# Tuning an antibody Fv against a Caulobacter DUF2188 domain-containing protein

Target: MNKSLGERIVITVCRNEGLWAAEEAGVYFGASADKDIAKASAAKRARERMGQGHTCQIRISGEHGFAI

Starting Fv, with each chain (H: heavy, L: light) numbered sequentially: VH: EVQLVESGGGLVQPGGSLRLSCATSGFNFDDSLMSWVRQPPGKALEWLGFIRQGAVGGTTEYSASVKGRFSISRDNSQSILYLQMNTLRAEDSATYYCARFRFQINALKYWGQGTSVTVSS VL: DIVMTQSPSSLAVSAGEKVTMSCKSSQSLFASAVGKNLLAWYQQKPGQSPKLLIYWASTRLSGVPDRFTGSGSGTDFTLTINGVQAEDLAVYYCKQNVRLITFGGGTKLELK

All structures and effects below come from prediction rather than measurement, and real binding may differ.

## Round 1: H:F101H and L:A33L

The starting Fv is the first template. H:Phe101 in CDR-H3 rests against target Tyr28, and L:Ala33 in CDR-L1 against target Phe29. With both substitutions, computed binding holds steady, so the template stays. L:Leu33 additionally reaches Arg45, but H:His101 only grazes Glu17, and H:Asn106 loses its hydrogen bond to the Tyr28 backbone. Gains and losses may cancel.

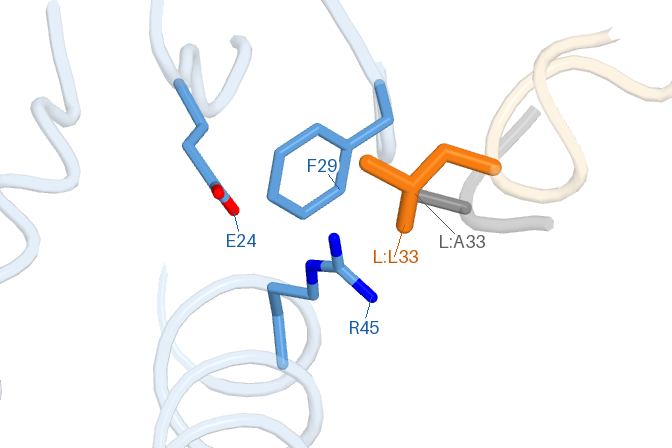
L:A33L near Glu24, Phe29 and Arg45, with the old side chain gray, the new one orange and target residues blue. Throughout, dashed lines are the polar contacts of just the one model drawn; the text goes by what most predictions agree on, which may be fewer bonds.

## Round 2: H:F101Y and H:N106S

Both CDR-H3 residues address target Tyr28, H:Phe101 by packing and H:Asn106 by a hydrogen bond to its backbone. Computed binding hardly moves, and neither substitution is kept. H:Tyr101 retains the packing and bonds to the Gly26 backbone, perhaps offsetting the shorter H:Ser106, which makes no lasting contact.

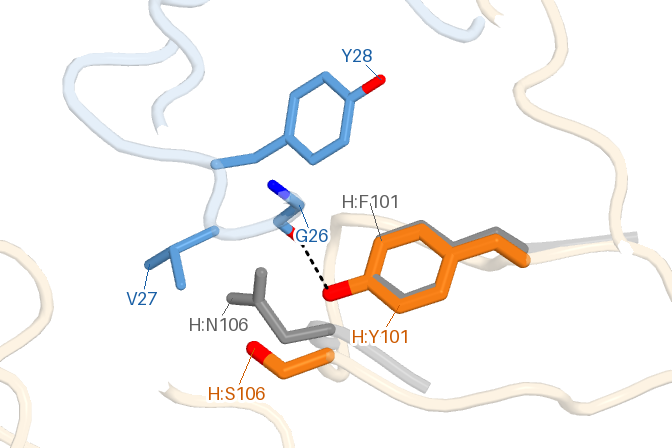
H:F101Y and H:N106S with Gly26, Val27 and Tyr28.

## Round 3: H:F103L

H:Phe103 in CDR-H3 spreads across target Asn16, Glu17, Leu19, Ala21, Tyr28 and Ala31. Leucine sends computed binding down and is dropped. It misses Glu17, Leu19 and Ala31, and H:Gln53 loses its hydrogen bond to Asn16. This broad patch probably suits a flat ring better than a smaller, branched group.

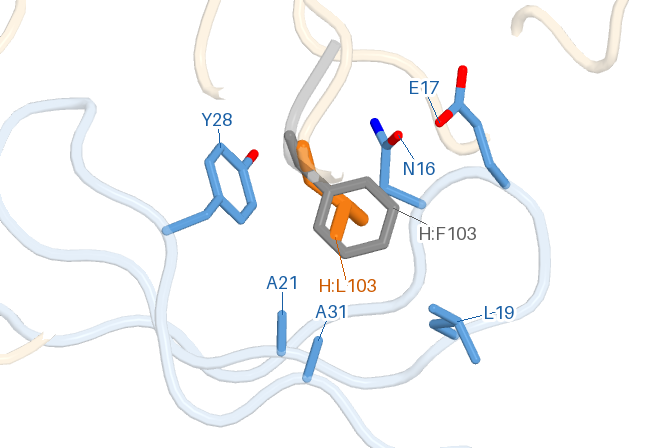
H:F103L among Asn16, Glu17, Leu19, Ala21, Tyr28 and Ala31.

## Round 4: H:A55S

H:Ala55 in CDR-H2 just brushes target Ser61. Serine leaves computed binding about level, and alanine stays. The backbone of H:Ser55 bonds to Ser61 while H:Gln53 slips off Cys14, apparently an even trade.

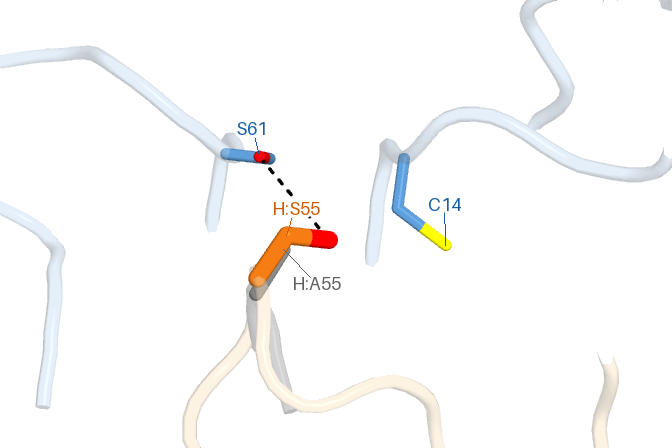
H:A55S beside Cys14 and Ser61.

## Round 5: H:F103Y and L:V34I

A hydroxyl is added to the widely engaged H:Phe103, and L:Val34, which skims target Val27, Tyr28 and Phe29, is enlarged. Computed binding goes down sharply, and the pair is discarded. H:Tyr103 loses only Ala31, while L:Ile34 settles against Phe29. The hydroxyl may be hard to accommodate, but these modest changes do not explain so large a drop or single out either substitution.

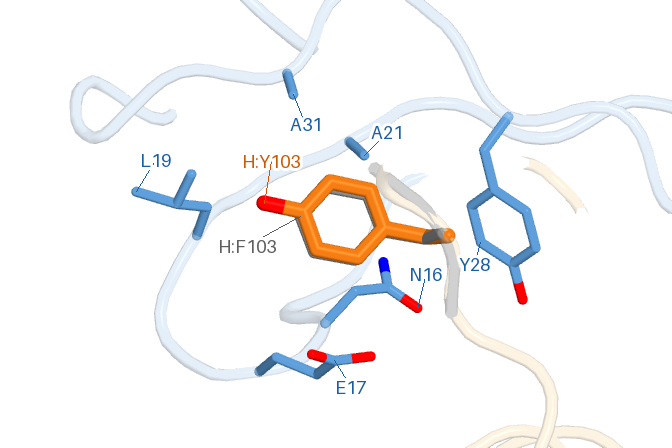
H:F103Y with Asn16, Glu17, Leu19, Ala21, Tyr28 and Ala31.

## Round 6: H:V56D

H:Val56 in CDR-H2 lies against target Thr12, Cys14 and Ser61. With aspartate, computed binding goes down, so valine remains. H:Asp56 holds no stable contact. A carboxylate is costly to strip of water and is probably a poor replacement for nonpolar packing here.

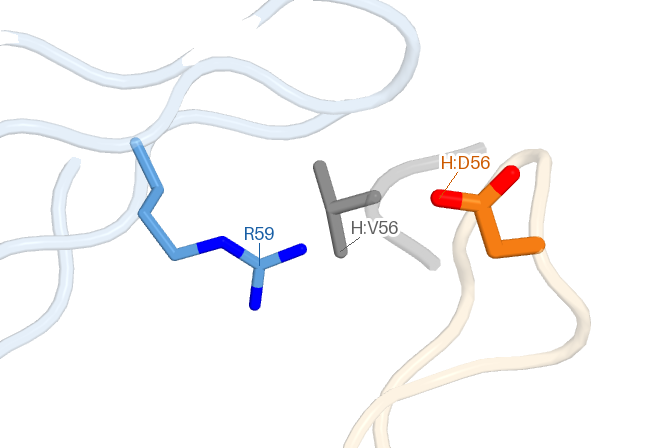
H:V56D near Arg59, with the old binder overlaid on the new pose.

## Round 7: H:L33Y and H:G57N

H:Leu33 in CDR-H1 touches target Tyr28, whereas H:Gly57 in CDR-H2 has no regular partner. The pair takes computed binding far down and is set aside. H:Tyr33 adds a hydrogen bond to Glu23, and H:Asn57 grazes Ile68, but H:Val56 leaves Thr12 and Cys14, and H:Gln53 releases Asn16. CDR-H2 seems to be displaced, which either larger residue could cause.

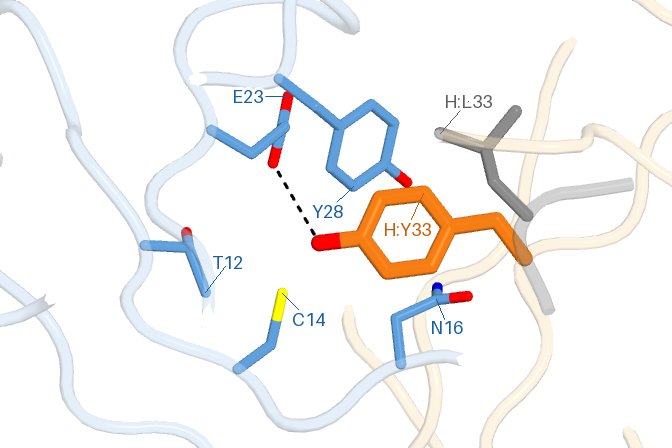
H:L33Y with Thr12, Cys14, Asn16, Glu23 and Tyr28.

## Round 8: H:V56I and L:A33S

H:Val56 covers target Thr12, Cys14 and Ser61, and L:Ala33 touches Phe29. Computed binding goes up, making this variant the template. H:Ile56 keeps valine's partners and adds Arg59 and Ile60, while the H:Ala55 backbone bonds to Ser61. L:Ser33 contacts both Phe29 and Arg45. Fuller nonpolar packing across the target's strands is a plausible cause, though either substitution may contribute.

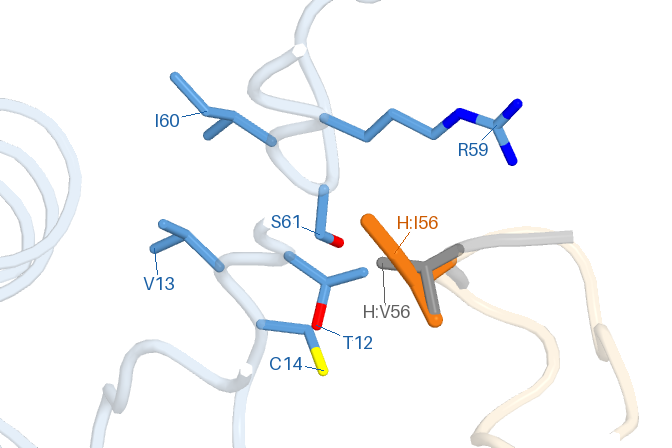
H:V56I with Thr12, Cys14, Arg59, Ile60 and Ser61.

## Round 9: H:F101M

Flexible methionine replaces the H:Phe101 ring that leans on target Tyr28. Computed binding goes up again, and the substitution joins the template. Yet H:Met101 only skims Glu17 and Gly26 in this model, and the bond from H:Ala55 to Ser61 disappears. The contacts do not account for the gain.

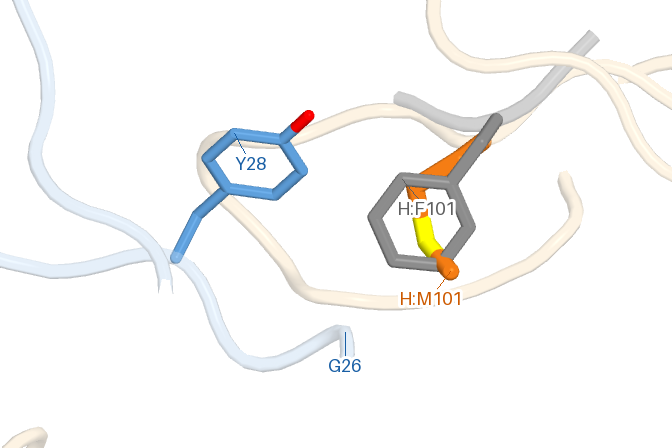
H:F101M beside Gly26 and Tyr28.

## Round 10: H:D31E and H:L33M

In the current template's CDR-H1, H:Asp31 forms a salt bridge with target Arg15 and touches Asn16, while H:Leu33 meets Tyr28. Together the substitutions move computed binding up, and both are carried forward. H:Glu31 keeps the salt bridge and bonds to the backbone of Glu17 and Gly18. H:Met33 spans Glu23 and Tyr28. Longer reach may help at either position.

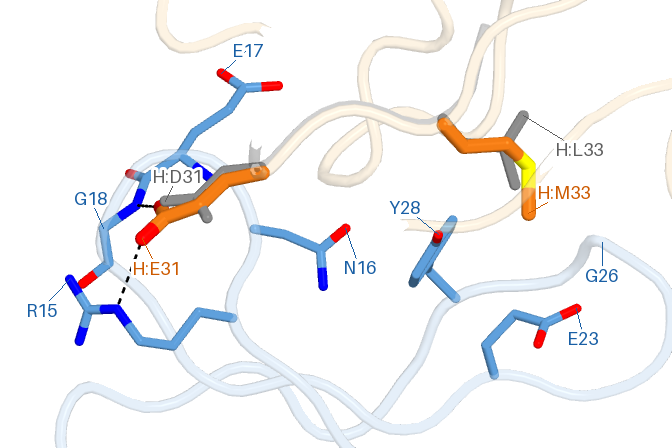
H:D31E and H:L33M with Arg15, Glu17, Gly18, Glu23 and Tyr28.

## Round 11: L:V98R

L:Val98 in CDR-L3 has only a glancing contact with target Val27. Arginine makes little difference to computed binding and is not adopted. It sits near the like charges of Arg45 and Arg49, and L:Ser32 loses a hydrogen bond to Arg45. Surrounding water may soften the repulsion.

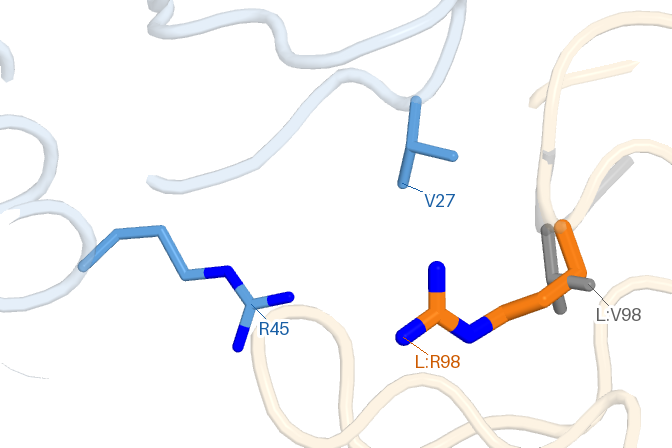
L:V98R near Val27 and Arg45.

## Round 12: H:M33L and H:M101T

In the template's model, both methionines now lie against target Tyr28, and H:Met33 also touches Glu23. Computed binding is about the same after replacing them, so the template stands. H:Leu33 keeps only Tyr28, and H:Thr101 merely brushes Glu17. Neither methionine seems indispensable, which hints that H:Glu31 mattered in round 10.

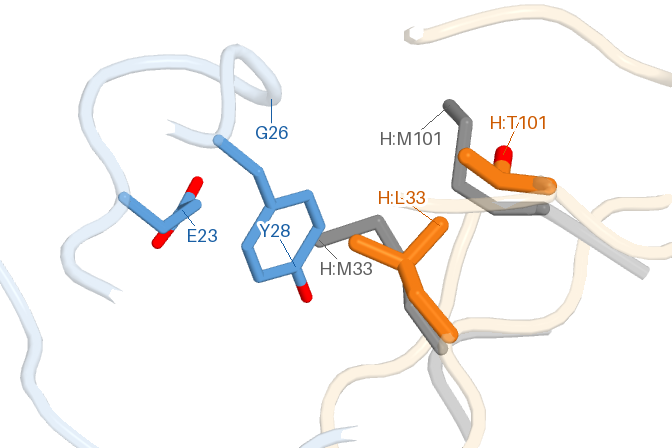
H:M33L and H:M101T with Glu23, Gly26 and Tyr28.

## Round 13: L:S33K

L:Ser33 sits against target Phe29 and the helix residue Arg45. Computed binding shows no clear change with lysine, and serine is retained. L:Lys33 reaches Val27 and forms a salt bridge with Glu24, but it brings positive charge close to Arg45, which loses its bond to L:Ser32. These effects probably balance.

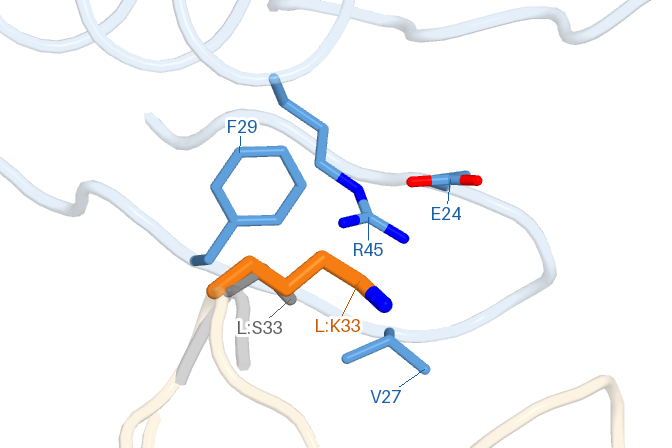
L:S33K among Glu24, Val27, Phe29 and Arg45.

## Round 14: H:G57S

H:Gly57 lightly touches target Arg59. Serine drives computed binding steeply down and is rejected. It finds no steady partner, and the neighboring H:Ile56 loses its backbone hydrogen bond to Arg59. The loop likely needs glycine's small size or backbone freedom, which would also fit the result with asparagine in round 7.

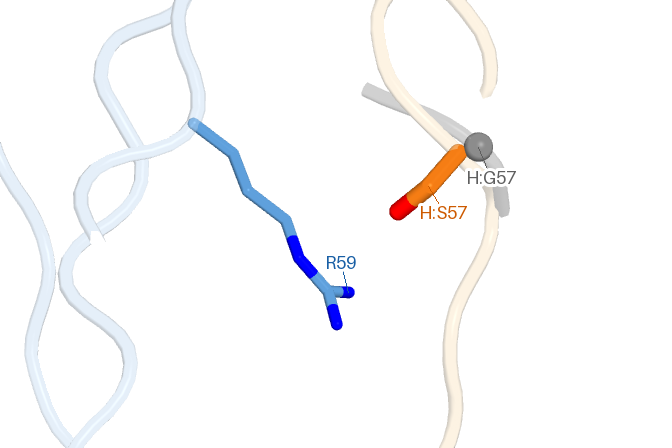
H:G57S near Arg59.

## Round 15: H:A55V and L:V98R

The H:Ala55 backbone bonds to target Ser61 in this template, and L:Val98 grazes Val27. Computed binding goes down, leaving the template in place. H:Val55 loses the bond and only skims Cys14 and Ser61, while L:Arg98 again approaches Arg45. Since L:V98R alone was neutral, valine is the likelier cause. Its branching may hinder a loop that accepts alanine or serine.

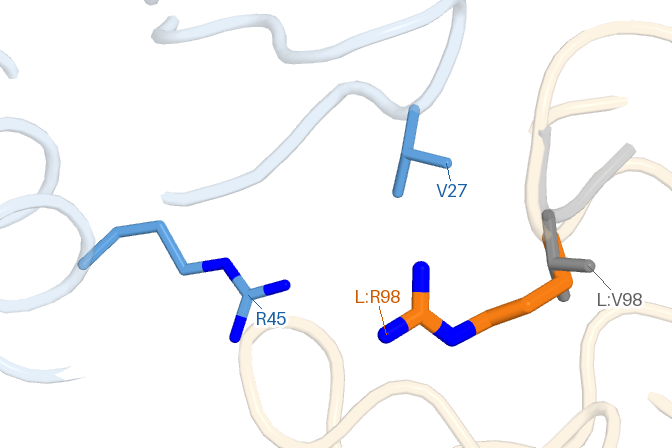
L:V98R with Val27 and Arg45.

## Round 16: H:F103V and L:V34D

H:Phe103 covers target Asn16, Glu17, Leu19, Ala21 and Tyr28, while L:Val34 lightly meets Val27, Tyr28 and Phe29. Down goes computed binding, and neither substitution is kept. H:Val103 gains a backbone bond to Glu17 but gives up Leu19 and Ala21, although H:Gln104 picks up Leu19. H:Glu31 and H:Gln53 lose bonds to Glu17 and Asn16, respectively. Reduced coverage would fit round 3, but the weakly engaged L:Asp34 may share responsibility.

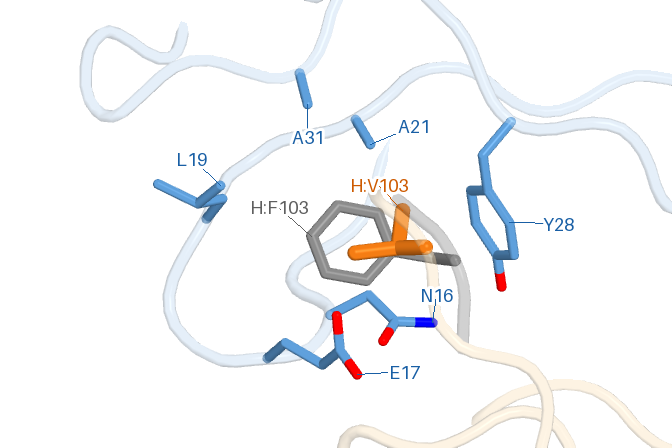
H:F103V with Asn16, Glu17, Leu19, Ala21, Tyr28 and Ala31.

## Round 17: H:I56E and L:R99I

H:Ile56 packs against target Thr12, Cys14 and Arg59 through Ser61, and L:Arg99 in CDR-L3 forms a salt bridge with Glu7. Computed binding goes down by a wide margin, so the template is unchanged. Neither new residue holds a contact. Glutamate echoes the aspartate of round 6, though the lost salt bridge may add to the cost.

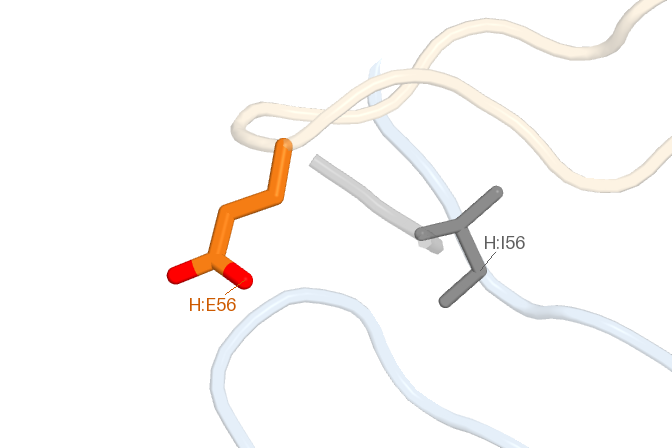
H:I56E, with the old binder overlaid on the new pose.

## The resulting design

The best design is the template from round 10, carrying H:D31E, H:L33M, H:V56I, H:F101M and L:A33S. Its computed binding is far above that of the start, and its interface is predicted with confidence.

Sequence: VH: EVQLVESGGGLVQPGGSLRLSCATSGFNFDESMMSWVRQPPGKALEWLGFIRQGAIGGTTEYSASVKGRFSISRDNSQSILYLQMNTLRAEDSATYYCARMRFQINALKYWGQGTSVTVSS VL: DIVMTQSPSSLAVSAGEKVTMSCKSSQSLFASSVGKNLLAWYQQKPGQSPKLLIYWASTRLSGVPDRFTGSGSGTDFTLTINGVQAEDLAVYYCKQNVRLITFGGGTKLELK

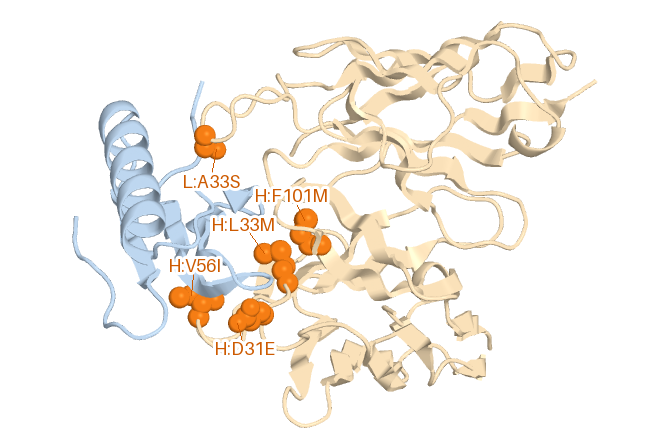
The final complex, with the target pale blue, the binder pale orange and side chains that differ from the start as orange spheres.

## What this target wants

The predictions favor two nonpolar anchors: phenylalanine at H:103, over the patch around target Leu19, Ala21 and Tyr28, and isoleucine at H:56, across Thr12, Cys14 and Arg59 through Ser61. Around the latter, they favor a small residue at H:55 and glycine at H:57.

Complementary charges accompany these anchors. H:Glu31 pairs with Arg15, H:Arg52 with Glu23, H:Arg100 and H:Arg102 with Glu17, and L:Arg99 with Glu7, although none was tested alone. H:Gln53, H:Asn106, L:Asn97 and L:Leu100 hydrogen-bond to the target's backbone. Near Tyr28, methionine suits H:33 and H:101 without appearing essential, and L:33 accepts varied side chains.

The predictions argue against shrinking H:Phe103, placing an acid at H:56, adding a side chain at H:57 and, less certainly, branching at H:55. Extra positive charge near target Arg45 brings no computed benefit.